Recognition of UPF0297 protein AMS66_01440 by a minibinder

The site on UPF0297 protein AMS66_01440 posed a problem of mixed chemistry. Its helices displayed aliphatic and aromatic side chains among charged and amide groups, so a partner had to cover nonpolar surface while leaving polar neighbours paired or solvated. Structures were modelled, and computation, not measurement, decided whether each mutation strengthened, weakened or maintained binding.

Target sequence: MDSMDKTVKFNVKADEQEASSKEILLTVYDALVDKEYNPINQIVGYLISGDPAYIPRHNNARSLVRKKERDELIEELVRSYLANHR

Starting binder: SPKAEVIRMFRKLGERVVEETAANAGAGEGEGKPDPAPPITQRRVDRFLARISRFLDENPEIILANQ

Structure prediction before any mutation:
Amino acid sequence: MDSMDKTVKFNVKADEQEASSKEILLTVYDALVDKEYNPINQIVGYLISGDPAYIPRHNNARSLVRKKERDELIEELVRSYLANHR
Amino acid sequence: SPKAEVIRMFRKLGERVVEETAANAGAGEGEGKPDPAPPITQRRVDRFLARISRFLDENPEIILANQ
């Protein structure tokens, strides 16, 4: 109807509780770039250690990354890498 | 083997993280940035690689389908 779906791009965070592993990783990557980290090193460091300190709070990235098990994020990376880097 | 190649890639990335956290984020990576993330040991990297290896062993179709 005239529901305010056009407001939505700023309300995407409200939908993040159901965000896919892919969406989470992309948001985290962008937040790391914005904060001038090496995004790969920080993501890998998080996956190795489980320590959320690797992930900045910018764009809610730290909260987002904690919403999925690390194994789910690892699985997404392995599947995507093999599918796309072959 | 494709499994060995995936493991080798993640090992290289993990060893880089070990070096960078031990070097305290070293030179030139941006002084205004942060972090020292906590140090990561090679033992944690080995545990991480074992997790990936087990995942690939339990899901071999991922490698076959992409090779």

The 67-residue binder met the target with two helices and adjoining loops. Each variant was made from, and compared with, the best design so far, called the reference.

N24R+R44Q changed binder Asn24, which had no lasting target contact, and Arg44, which grazed target Ile48 and Ser49. The pair was expected to help and became the reference. The new side chains behaved much like the old, while binder Leu13 gained target Ile40 and binder Ile40 lost target Gly45. These shifts offered no clear explanation.

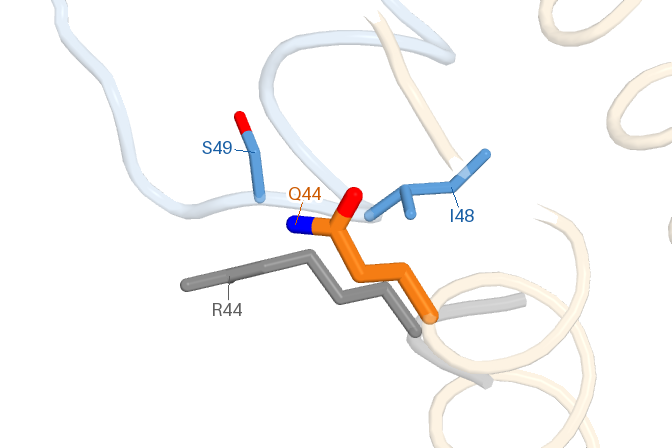
R44Q beside target Ile48 and Ser49, with the old side chain gray, the new one orange and target residues blue. Throughout, dashed lines are the polar contacts of just the one model drawn; the text follows the consensus of the predictions, so the two can differ.

E5F+V17T altered the first helix, where Glu5 formed a salt bridge with target Arg86 and Val17 rested against target Asn41 and Val44. This variant was expected to hurt. Phe5 lay against target Tyr81 and His85, while Thr17 only skimmed its neighbours. Either the lost charge pair or a hydroxyl beside nonpolar surface could have been responsible.

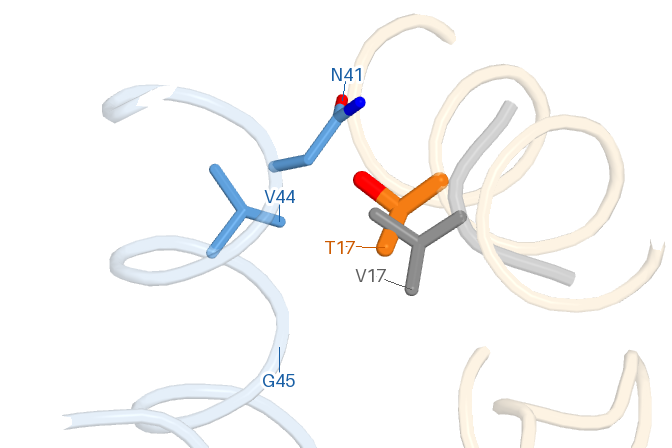
V17T with target Asn41, Val44 and Gly45.

E5H+V6L replaced the same glutamate together with Val6, which touched target Val78, Tyr81 and Leu82. The mutations were expected to hurt. His5 traded the salt bridge for a hydrogen bond to target Tyr81, and Leu6 lost target Leu82, perhaps because the longer side chain fitted less snugly.

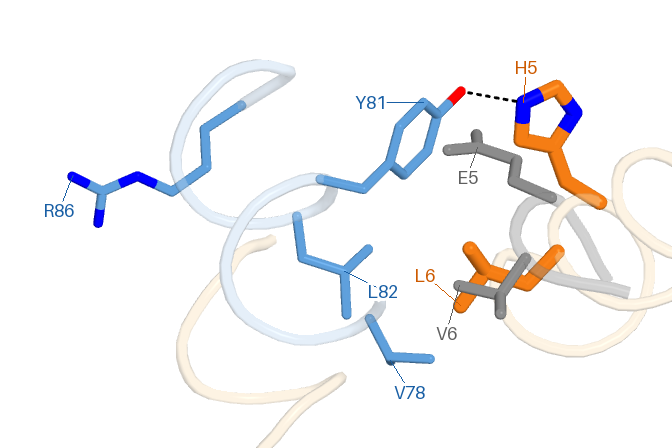
E5H+V6L with target Val78, Tyr81, Leu82 and Arg86.

V6Y+R51D changed that valine and second-helix Arg51, which paired with target Asp71 near target Arg70. The combination was expected to hurt severely, and the binder could not be placed reliably. Tyrosine may have crowded the valine's site, or aspartate may have repelled target Asp71.

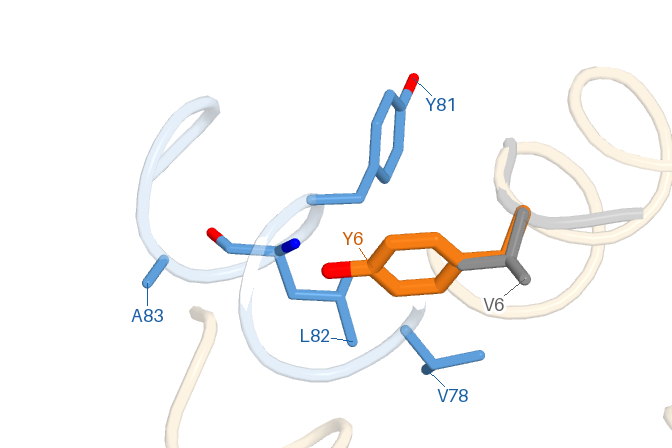
V6Y laid onto the reference pose, with target Val78, Tyr81, Leu82 and Ala83.

L13P replaced a first-helix leucine lying against target Ile40 and Val44. On its own it was expected to hurt greatly. Pro13 kept only target Ile40, while binder Val6 lost target Tyr81 and binder Val17 lost target Val44. Proline lacks a backbone amide hydrogen and probably distorted the helix carrying all three.

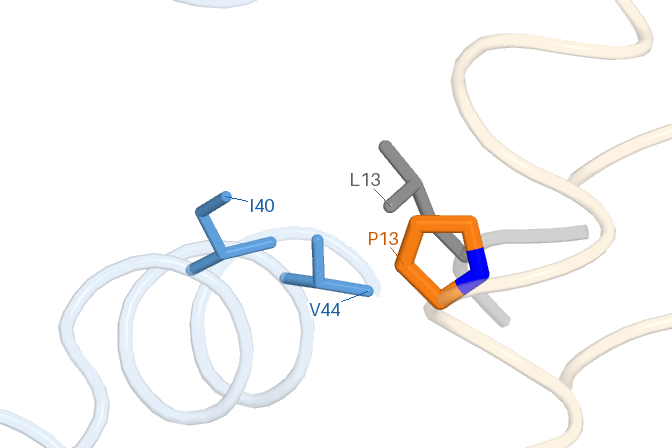
L13P with target Ile40 and Val44.

D35E+F48I involved loop residue Asp35, paired with target Arg62, and second-helix Phe48, which covered target Leu47, Ile48 and Ile74. These mutations were expected to hurt badly, and no dependable complex emerged. Although charge and hydrophobicity were conserved, a longer acid or the loss of a flat ring may have spoiled the fit.

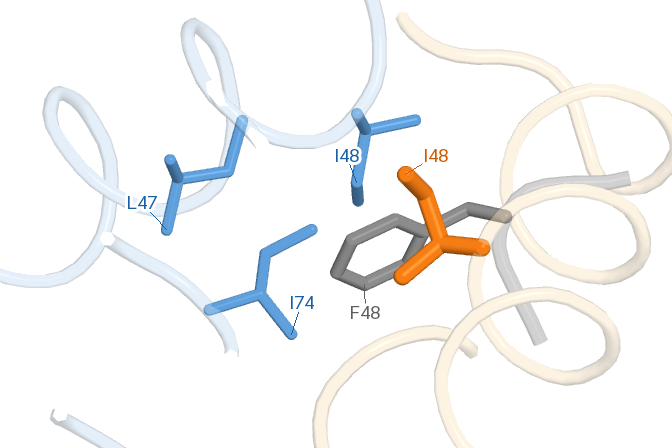
F48I with target Leu47, Ile48 and Ile74.

V17Y+I63M exchanged the valine against target Asn41 and Val44 and an isoleucine that brushed target Leu82. The variant was expected to hurt considerably. Met63 remained peripheral, while Tyr17 hydrogen-bonded to target Asn41 and reached target Ile48. However, binder Glu20 lost its own bond to that asparagine and binder Val6 lost target Val78, suggesting that the ring displaced the helix.

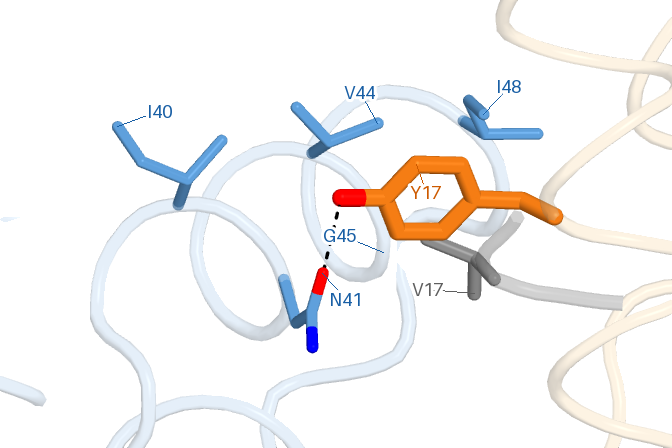
V17Y with target Ile40, Asn41, Val44, Gly45 and Ile48.

I40V+F48R shortened a loop isoleucine touching target Ile48, Ser49 and Tyr54, and replaced the phenylalanine on the adjoining aliphatic patch. Together they were expected to hurt greatly. Val40 lost target Ser49. Arg48 bonded to the target's Asp71 and Leu47 backbone and retained target Ile74, but these polar links probably could not repay the lost nonpolar packing.

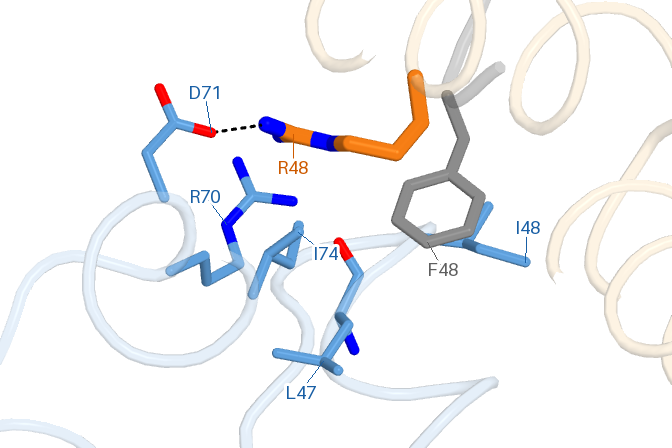
F48R with target Leu47, Ile48, Arg70, Asp71 and Ile74.

F10L+D35P removed a first-helix ring that contacted target Val78 and the aspartate paired with target Arg62. This was expected to hurt severely, leaving the binder's position uncertain. A smaller hydrophobe, a missing salt bridge or a constrained loop could each have contributed.

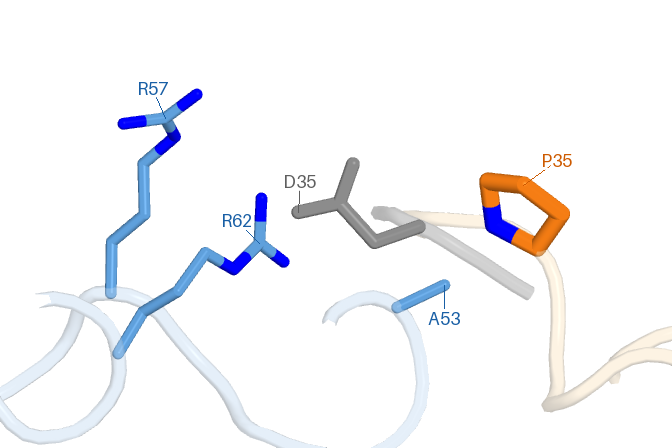
D35P laid onto the reference pose, with target Ala53, Arg57 and Arg62.

F55R+L56V changed second-helix Phe55, which leaned on target Glu75, and Leu56, which scarcely reached target Val78. Predicted binding was about the same, and the reference stood. Arg55 formed a salt bridge with target Glu75 and touched target Asp71, while Val56 made no persistent contact. At this acidic edge, charge pairing may have substituted for ring packing.

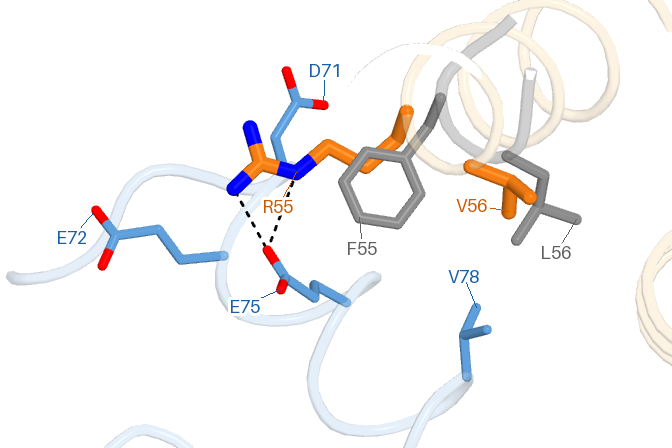
F55R+L56V with target Asp71, Glu72, Glu75 and Val78.

A37P replaced a loop alanine resting on target Tyr54. It was expected neither to help nor to hurt, and was not kept. Proline met the same ring, suggesting that the loop accommodated its restricted backbone here.

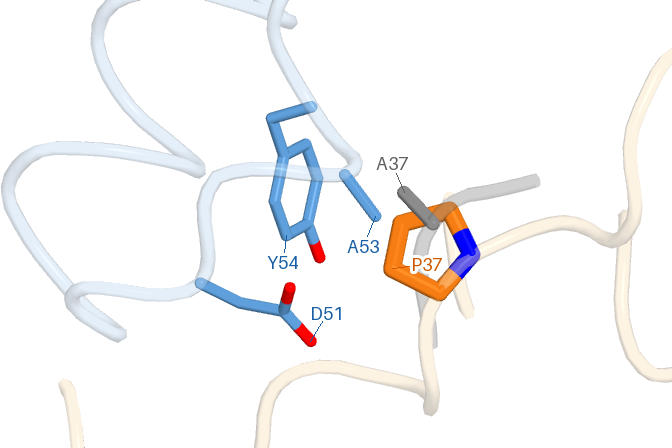
A37P with target Asp51, Ala53 and Tyr54.

L13I+N66Y altered the leucine on target Ile40 and Val44 and a tail asparagine on target Leu82. Little difference was expected, so the reference remained. Ile13 preserved both contacts, and Tyr66 touched target Leu82 and Ala83. Position 13 apparently accepted either aliphatic isomer.

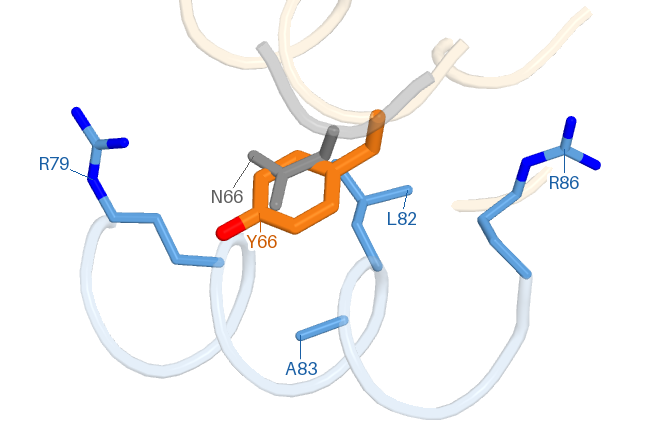
N66Y with target Arg79, Leu82, Ala83 and Arg86.

A37P+I40V changed two loop residues that shared target Tyr54. The pair was expected to be neutral and was set aside. Both still touched the tyrosine, and Val40 kept target Ile48 while losing Ser49. This tolerance pointed to F48R as the likelier liability in I40V+F48R.

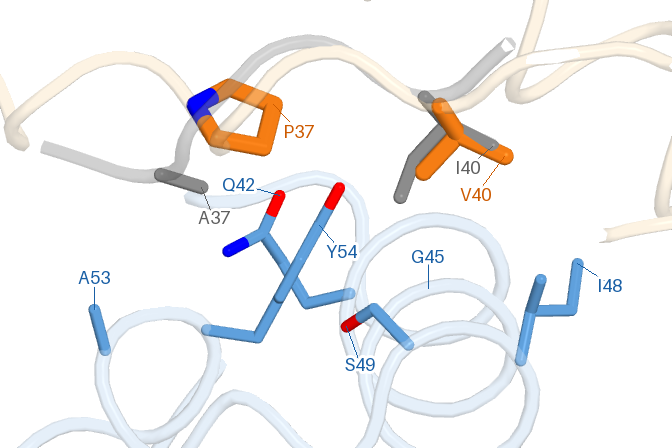
A37P+I40V with target Ile48, Ser49, Ala53 and Tyr54.

A37P+Q67S replaced the alanine on target Tyr54 and the terminal glutamine, which grazed target Arg86. No appreciable change was expected, and neither mutation was retained. Pro37 touched target Ala53 as well as Tyr54, while Ser67 stayed marginal, probably too loosely engaged to matter.

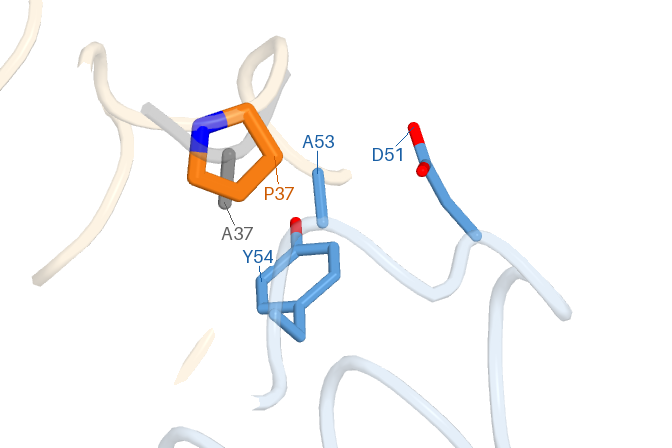
A37P beside target Asp51, Ala53 and Tyr54.

P34Y+A37V changed a loop proline in glancing contact with target Tyr37, along with the alanine on target Tyr54. This variant was expected to help and became the reference. Tyr34 lay against target Glu36 and Tyr37 and hydrogen-bonded to the glutamate's backbone, while Val37 covered target Ala53 and Tyr54. Binder Lys33 also paired with target Glu36. The loop probably fitted more fully, though neither mutation was tested alone.

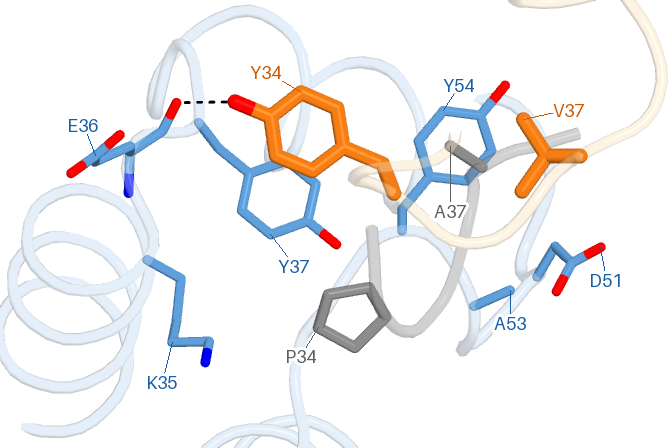
P34Y+A37V, with the old binder laid onto the new pose, near target Glu36, Tyr37, Ala53 and Tyr54.

P2N replaced a proline at the start of the first helix that had no stable target partner. It was expected to help and was carried forward. Asn2 touched target Leu82 and hydrogen-bonded to target Arg86, and binder Glu5 gained a hydrogen bond to target Tyr81. Some packing was lost elsewhere, but the new polar links plausibly secured this end of the helix.

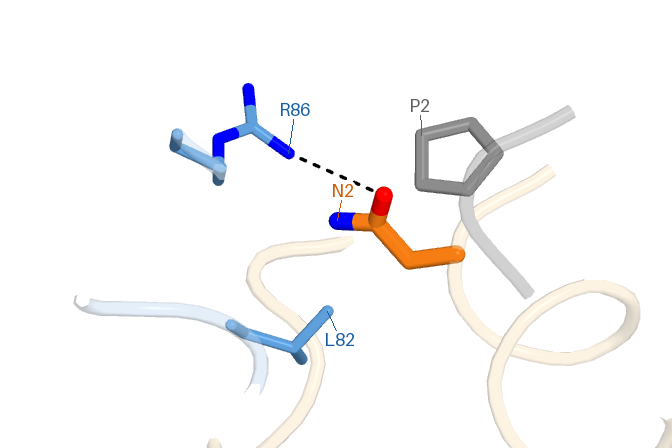
P2N with target Leu82 and Arg86.

L56S put a small polar residue in place of the second-helix leucine that only brushed target Val78. It was expected to hurt greatly, and no trustworthy binding arrangement was found. So slight a contact did not explain the result. Because valine had been tolerated here alongside F55R, a nonpolar side chain may have been needed to support the binder's own fold.

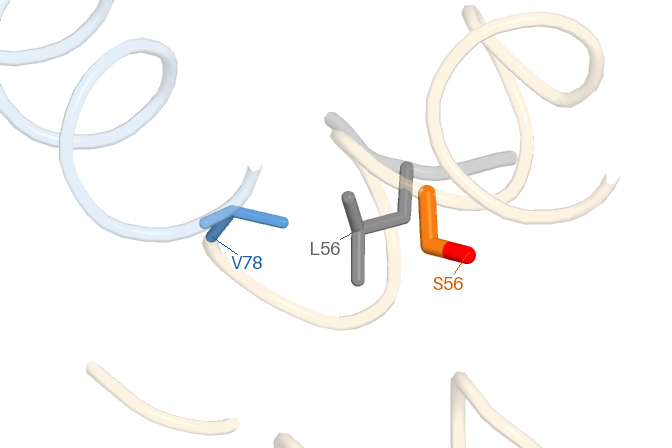
L56S with target Val78.

The best design overall carried P2N+N24R+P34Y+A37V+R44Q and was predicted to bind far better than the starting binder.

Final sequence: SNKAEVIRMFRKLGERVVEETAARAGAGEGEGKYDPVPPITQRQVDRFLARISRFLDENPEIILANQ

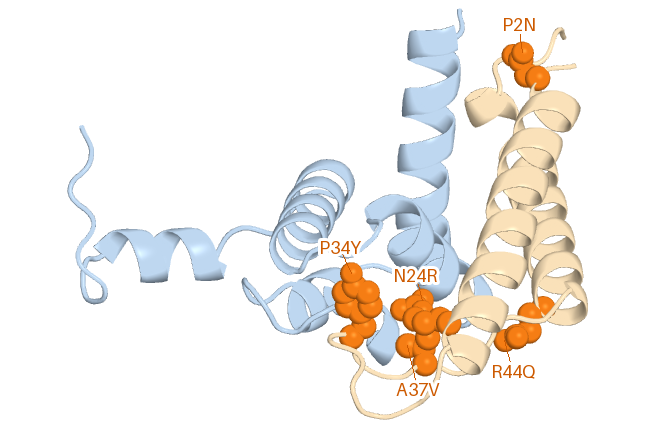
The final complex, with the target pale blue, the binder pale orange and side chains that differ from the start as orange spheres.

The predictions favored a binder with a closely fitted nonpolar centre. On the first helix, Val6, Met9 and Phe10 covered the target's Ile74, Leu77, Val78, Tyr81 and Leu82, while leucine or isoleucine at 13 and a compact valine at 17 met target Val44. The second helix supplied Phe48 for target Leu47 and Ile48. In the loop, tyrosine at 34 suited target Glu36 and Tyr37, and modest nonpolar side chains at 37 and 40 suited target Tyr54.

Around that centre, the favored design matched polar groups: binder Asn2 with target Arg86, Glu5 with target Tyr81, Arg16 and Glu20 with target Asn41, and Arg24, in the final model, with target Gln42. Binder Lys33, Asp35 and Arg51 formed salt bridges with target Glu36, Arg62 and Asp71, respectively. Binder positions 55, 66 and 67 appeared more permissive. The predictions argued most directly against proline at 13 and serine at 56. On the weaker evidence of paired mutations, they also discouraged enlarging Val6, making Val17 bulky or polar, removing the rings at 10 and 48, and replacing Glu5, Asp35 or Arg51.